Our starting design is a 64-residue minibinder, modelled against tRNA (guanine-N(1)-)-methyltransferase from Borreliella burgdorferi.

The target sequence: MKFTVLSLFPAIIKPFFENSIMKKAINKGIVSFELVDVRDFSKDKHKRCDDLPYGGGAGMVLKAEPISFALEHVESAKKTTIFLSPSGIKYSQELAYSLSKREEIVIICGRYEGIDQRIIDLYVDFEISIGDYVLSSGEIAALVLIDSVYRLLDGVINPNSLLEESFGVKNGLLEYPHYTRPYDFKGIKVPEVLLSGHHANIKNWRLVKAREKTKKNRYDLYLKYLEIIGEDNGFDKKN

The starting binder: MSSAERYGDDWVVIDADDYDVAALEEAIREGLPILPVPRSSSEESKDRLAAFKRLRRELQRRLR

In silico complex, binder last:
């Protein structure tokens, strides 16, 4: 899978591709990347990419023209193009999984107060929010997107880790609680079922705990889970 | 036969190489974000993805 990142500050992104599990994924040919410095597409003598917003307001807005030239240079029309913004649709593991099936994605990193809306209208397939907060750097949001997507690719991490993690593709539940040594920590003992060696009982216990945690902490995801299992058994009741 | 996969009311995945235009139009009328999927990495699939994006933009203007 190829990640093409359009940024005013590609140096923020570059170390992520040069280290750890990501470097191994690149060496195996699972991941490739292209970092595009948007400043290289500015016609301004000083490579400026921002201007004052029409209608007034505080701060600056990222100009359309340098971004449009960069997007055309990477042939974004032939690729899935994403803009990271607090105004986008809510990011999720399910969306990360959908993106992980792409051969290539183009990611636009925002800066200043925002980007000219015409770039979104003309070039962007998905405007994505990583959460209900504002970041100083769209590059940080791009790292979240890249990290959450690339780990889903075959050969990057242990397949069993993907099956049981929070927001997993199988059921969407939060992950079951984990225990390790020691058996007794401050008077709290490891649940006996986990010591039993009965893998079917461990699996069932883990499902019960995942449901309980999801119901408590993410009731919205719990309701979606009930729909999935009821959907399989009562599919026709939606008619 | 469905070339469209819906993810609740949040977004839809559409096969850019083999899709029902009526499904595309429905997604646009509902205001759903559309994630186009090329069938392959071939130049033909990439060209069809670009053509899909042009059609989506035209339909968005028409159905506003």
């Amino acid at each position: 899978m190829k990640f093409t990142v359009l940024s005013l500050f590609p140096a923020i992104i570059k170390p992520f591709f040069e280290n750890s599990i990501m470097k191994k994924a690149i060496n195996k040919g699972i991941v490739s990347f292209e970092l595009v410095d948007v400043r290289d597409f500015s016609k301004d003598k000083h490579k400026r990419c921002d201007d004052l917003p029409y209608g007034g307001g505080a701060g600056m807005v990222l100009k359309a023209e340098p971004i449009s030239f960069a997007l055309e240079h990477v042939e974004s029309a032939k690729k899935t193009t994403i803009f990271l913004s607090p105004s986008g649709i809510k990011y999720s593991q399910e969306l990360a999984y959908s993106l992980s099936k792409r051969e290539e994605i183009v990611i636009i990193c925002g800066r200043y107060e925002g980007i000219d809306q015409r770039i979104i209208d003309l070039y962007v397939d998905f405007e994505i929010s990583i959460g209900d907060y504002v970041l100083s750097s769209g590059e940080i949001a791009a790292l979240v997107l890249i990290d959450s997507v690339y780990r889903l690719l075959d050969g990057v991490i242990n397949p069993n880790s993907l099956l049981e993690e929070s927001f997993g593709v199988k059921n969407g539940l939060l992950e079951y609680p984990h225990y390790t040594r020691p058996y007794d920590f401050k008077g709290i003992k490891v649940p006996e079922v986990l010591l039993s060696g009965h893998h079917a009982n461990i699996k069932n216990w883990r499902l019960v705990k995942a449901r309980e945690k999801t119901k408590k902490n993410r009731y919205d995801l719990y309701l979606k889970y009930l729909e999935i299992i009821g959907e399989d058994n009562g599919f026709d009741k939606k008619n | 036969m469905s070339s469209a996969e819906r993810y609740g009311d949040d977004w839809v995945v559409i096969d850019a190489d083999d899709y029902d235009v009526a499904a595309l139009e429905e997604a646009i009328r509902e205001g759903l974000p559309i994630l186009p999927v090329p069938r392959s990495s071939s130049e033909e699939s990439k060209d069809r993805l670009a053509a899909f994006k042009r059609l989506r933009r035209e339909l968005q203007r028409r159905l506003r």

Let's see how it sits. From the binder's strands, Trp11, Pro33 and Leu35 cover a hydrophobic patch formed by target Ile89, Leu95, Leu99 and Phe126. Along its second helix, Glu43 and Asp47 pair with target Lys78, while Lys53 and Arg56 pair with target Asp125. Every structure and binding effect we discuss is computed, not measured.

The first candidate, bearing Y7N, D47W, R56E and R57W, is predicted to underperform the starting design. It has no reliable pose, so we can only reason from the old contacts. Trp47 cannot keep the salt bridge to target Lys78, Glu56 would put an acid beside target Asp125, and Trp57 replaces an arginine that hydrogen-bonds to the backbone of target Leu122. Any of these could contribute.

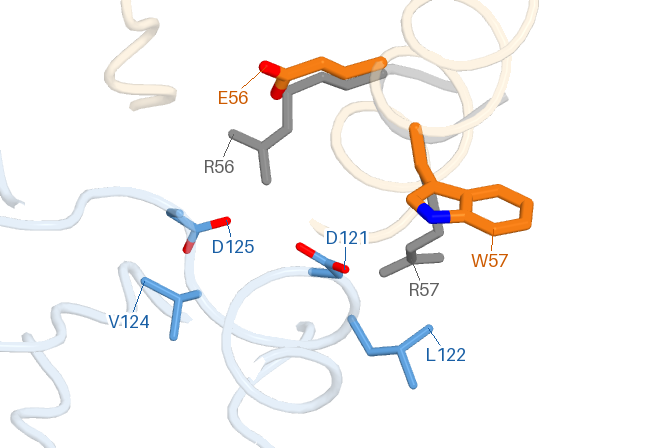
R57W and R56E near target Asp121, Leu122, Val124 and Asp125, with old side chains gray, new ones orange and target residues blue. The close-ups each come from a single predicted structure, whose polar contacts are dashed; a bond that most other predictions lack is treated as absent in the text.

Here we examine I34R, P36R and K46W. Predicted binding is greatly diminished, and the binder's placement is again uncertain. Originally, Pro36 rests on target Asp125, and Lys46 forms a salt bridge with target Glu104. Tryptophan gives up that charge, and arginines flanking Leu35 may disturb the binder's third strand.

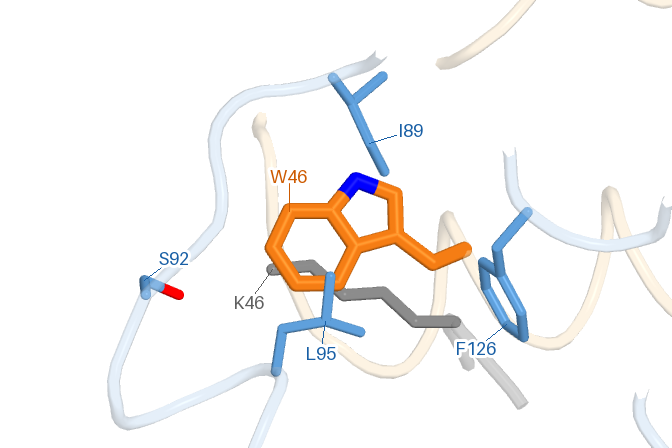
K46W, with the old binder overlaid on the new pose, near target Ile89, Ser92, Leu95 and Phe126.

According to the structural model, D20S, S41G and K46R leave binding essentially unaffected. Arg46 keeps the bridge to target Glu104 but approaches the like charge of target Lys79, perhaps offsetting new hydrogen bonds from the Pro36 backbone to target Thr80 and Arg102. We stay with the starting design.

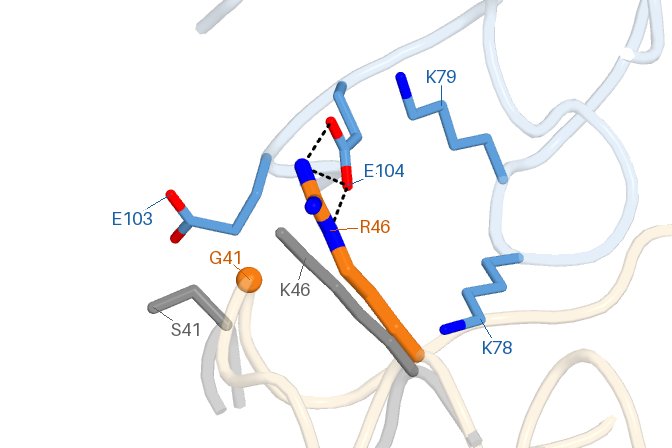
K46R and S41G beside target Lys78, Lys79, Glu103 and Glu104.

The binder bearing A4V, Y7H, R54A and R62E is predicted to perform like the starting design. Only position 7 is in steady contact: tyrosine leans on target Glu94, and histidine adds a hydrogen bond to it. That brings no evident benefit in this combination, which is set aside.

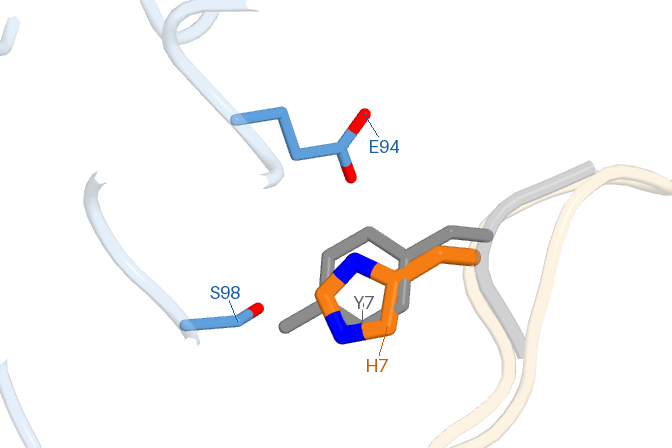
Y7H beside target Glu94 and Ser98.

Now consider Y7H, D17E, E25K and P33G. Predicted binding is enhanced, making this the best design so far. His7 again bonds to target Glu94, while Gly33 largely gives up proline's contact with target Ile89 and Phe126. Arg56 trades its salt bridge with target Asp125 for a bond to that residue's backbone. Glycine may let the binder settle differently, though we cannot separate it from its companions.

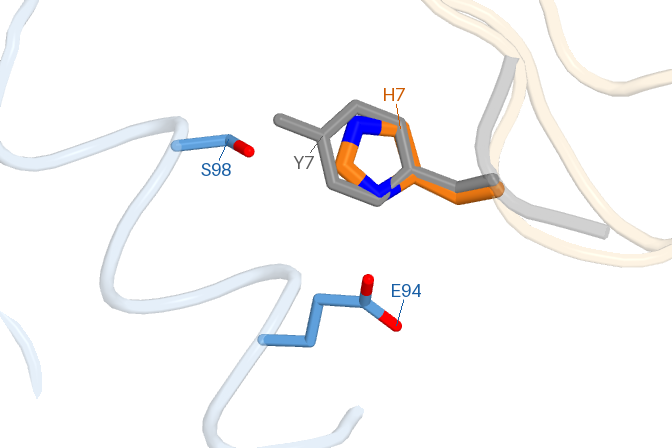
Y7H with target Glu94 and Ser98.

In the model, adding V13T, S41G, Q60E and R62E increases binding, and all four carry forward. Gly41 loses serine's hydrogen bond to target Glu103, but binder Leu35 and Pro38 now lie against target Arg102, and the Pro36 backbone bonds to it. A more flexible loop might permit this fit, although S41G brought no gain in its earlier combination.

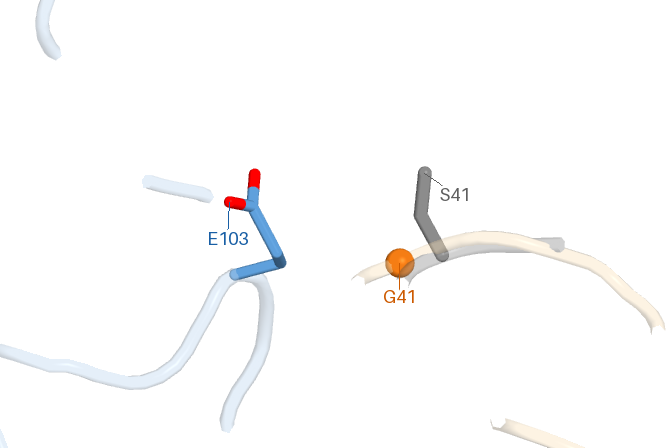
S41G beside target Glu103.

The candidate bearing H7Y, G33P, K46R and R54A is expected to match the best design so far, and is not kept. Tyr7 loses the hydrogen bond to target Glu94, Pro33 regains target Ile89 and Phe126, and Arg46 preserves the bridge to target Glu104. In this company, then, His7 and Gly33 appear dispensable.

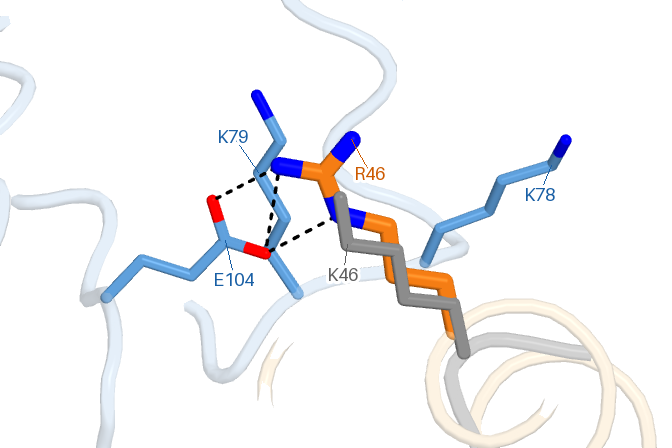
K46R near target Lys78, Lys79 and Glu104.

Next come A4V, V21E and R48K. Computed binding is slightly enhanced, and this becomes the best design so far. None of these positions touches the target steadily, before or after, so the contacts do not explain the small gain.

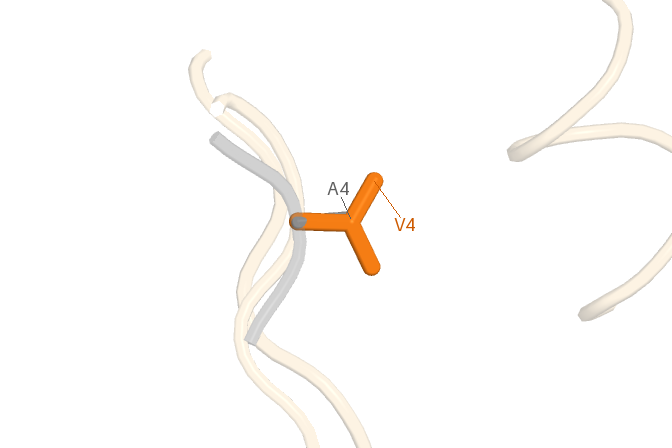
A4V, with no target residue close enough to draw.

According to the model, E17D, G33P, G41S and D47E decrease binding, so we leave them behind. Locally, little looks amiss: Pro33 meets target Ile89 and Phe126, Ser41 meets target Glu103, and Glu47 still pairs with target Lys78. Elsewhere, however, Trp11 leaves target Ser98, and Arg56 and Arg57 lose bonds to the target backbone at Asp125 and Asp121. Local gains may come at the expense of the wider fit.

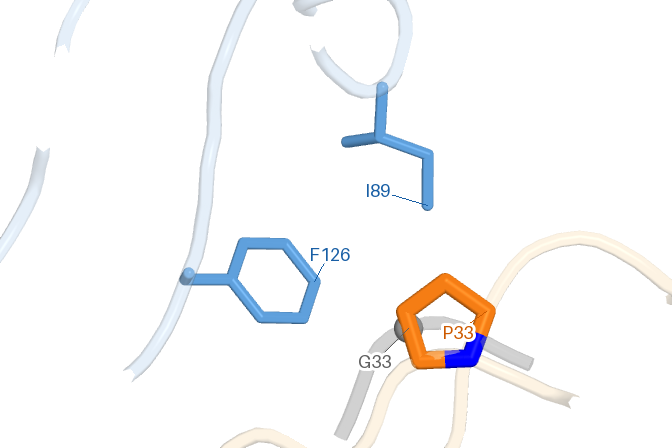
G33P beside target Ile89 and Phe126.

The binder bearing E5Y, H7R, D10N and V37E is predicted to perform like the best design so far, which stays in place. Arg7 forms a salt bridge with target Glu94 but sits near the positive target Lys101, and Glu37 mostly loses valine's contact with target Arg102. Binder Asp9 gains a bridge to target Lys224, while Arg57 loses its bridge to target Asp125. These changes plausibly cancel.

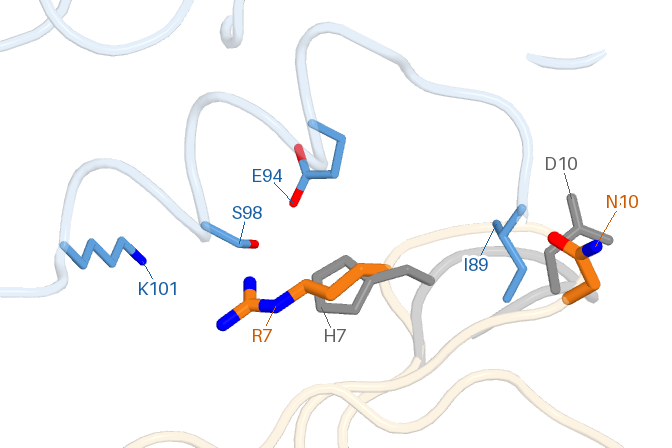
H7R and D10N near target Ile89, Glu94, Ser98 and Lys101.

Here we examine H7R, D10G, P38R and K48R. Predicted binding falls sharply, no dependable pose emerges, and the candidate is dropped. Arg7 and Arg48 have both been tolerated before, which points toward the other mutations. Arg38 would bring positive charge to where proline rests on target Arg102, and Gly10 could loosen the binder strand carrying Trp11.

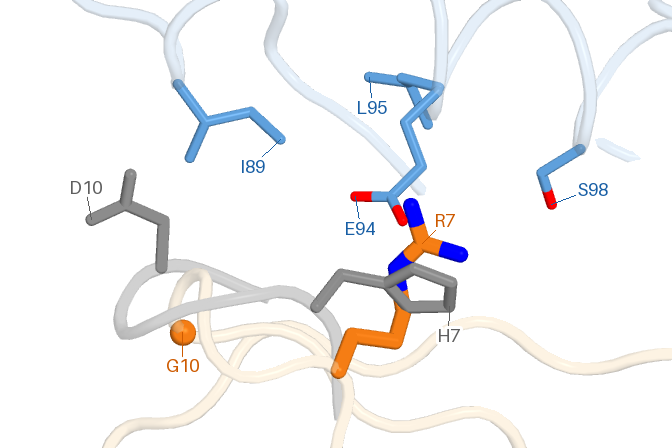
H7R and D10G near target Ile89, Glu94, Leu95 and Ser98.

In the structural model, P36Y, V37D and D47E greatly decrease binding and are discarded. Tyr36 adds a hydrogen bond to target Asp125, but Asp37 only grazes target Arg102, and Glu47 loses the pairing with target Lys78. Notice that neither acid tried at position 37 forms a salt bridge with that arginine. Since Glu47 kept its bridge earlier, the combination may be shifting the binder.

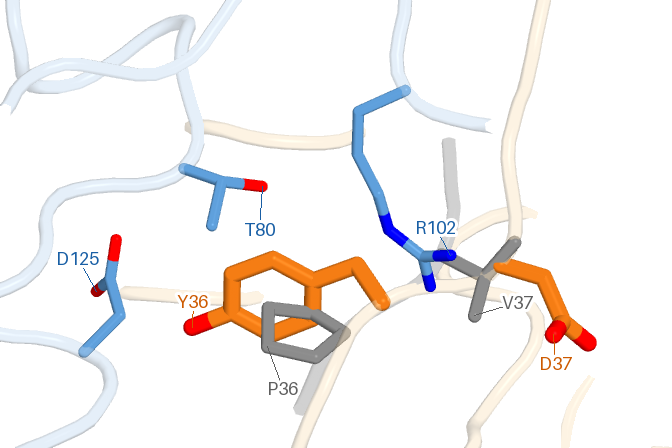
P36Y and V37D beside target Thr80, Arg102 and Asp125.

The candidate bearing S3G, G33A, R54A and E60Q is predicted to underperform the best design so far. Only Ala33 makes steady contact, against target Ile89 and Phe126. Meanwhile, Arg56 switches from the backbone of target Asp125 to its charged side chain, and Arg57 loses its bonds to target Asp121 and Asp125. Even a methyl group at position 33 may alter how the helix sits.

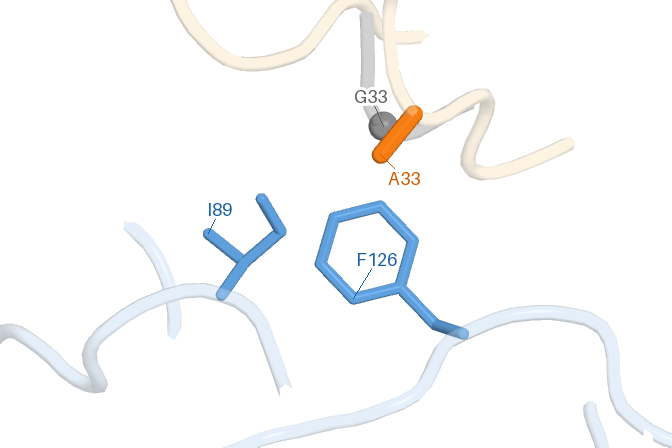
G33A beside target Ile89 and Phe126.

From the same parent, we examine G33P, R39S and E60Q. Computed binding is diminished. Pro33 contacts target Ile89 and Phe126, and binder Arg56 and Arg57 rearrange just as they do with alanine. It is tempting to blame position 33, but both candidates also remove the charge of binder Glu60, which could matter without touching the target. Neither is kept.

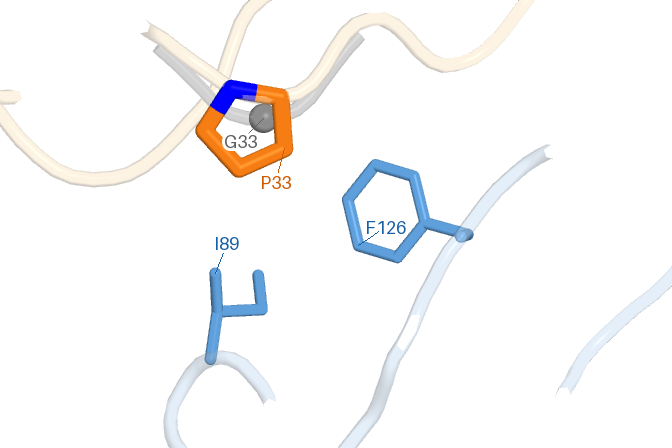
G33P with target Ile89 and Phe126.

According to the model, L35Q, D47Q, A50E and K53Q decrease binding severely, leaving no trustworthy pose and nothing to carry forward. The old contacts suggest why. Leu35 offers a hydrophobic surface to target Leu99 and Phe126, which polar glutamine would replace poorly. Asp47 and Lys53 supply the charges that pair with target Lys78 and Asp125, and Lys53 also bonds to the target backbone at Ser76 and Lys79.

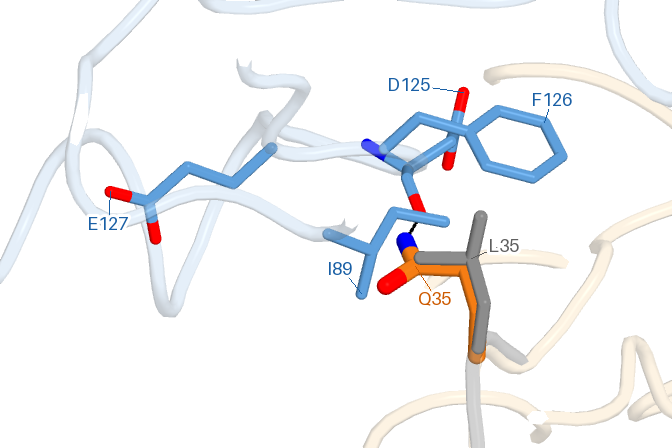
L35Q, with the old binder overlaid on the new pose, near target Ile89, Asp125, Phe126 and Glu127.

The binder bearing H7Y, E17D, G33P and G41S is expected to underperform the best design so far. Pro33 returns to target Ile89 and Phe126, and Ser41 bonds to target Glu103. Those gains may be outweighed by losses: target Glu94 no longer bonds to position 7 or touches Trp11, Leu35 leaves target Leu99, and Arg57 loses its bridge to target Asp125.

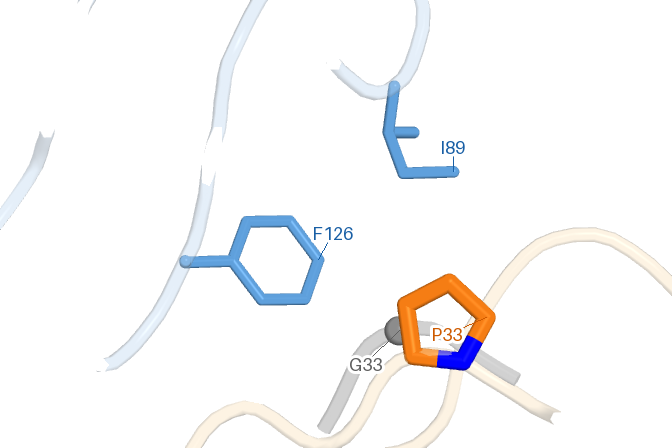
G33P near target Ile89 and Phe126.

The best design overall therefore carries Y7H, D17E, E25K and P33G, then V13T, S41G, Q60E and R62E, then A4V, V21E and R48K. It is predicted to bind far better than the start, with moderate confidence in the modelled interface.

Its sequence: MSSVERHGDDWVTIDAEDYDEAALKEAIREGLGILPVPRSGSEESKDKLAAFKRLRRELERELR

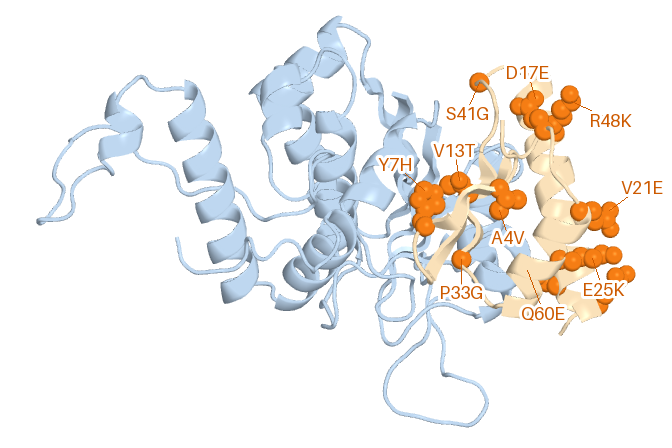
The final complex, with the target pale blue, the binder pale orange and side chains that differ from the start as orange spheres.

So what does this target want? On the binder's strands, the predictions favor large hydrophobic side chains, Trp11 and Leu35, over target Ile89, Leu95, Leu99 and Phe126, followed by compact, uncharged Pro36, Val37 and Pro38 around target Arg102. Position 7 faces target Glu94 and can accommodate histidine, tyrosine or arginine, depending on the other mutations.

On the helix, they favor complementary charges: acids at 43 and 47 for target Lys78, lysine or arginine at 46, and Leu49 against target Lys78 and Lys79. Long basic side chains at 53, 56 and 57 reach target Asp125 and the nearby backbone.

More tentatively, they favor glycine at binder positions 33 and 41, where larger residues often accompany lost contacts elsewhere. They disfavor stripping the helix of its paired charges, making Leu35 polar, or placing bulky or positive residues at 36 and 38. Since every mutation comes in a group, these remain inferences, and any new contact is best judged by what happens across the whole interface.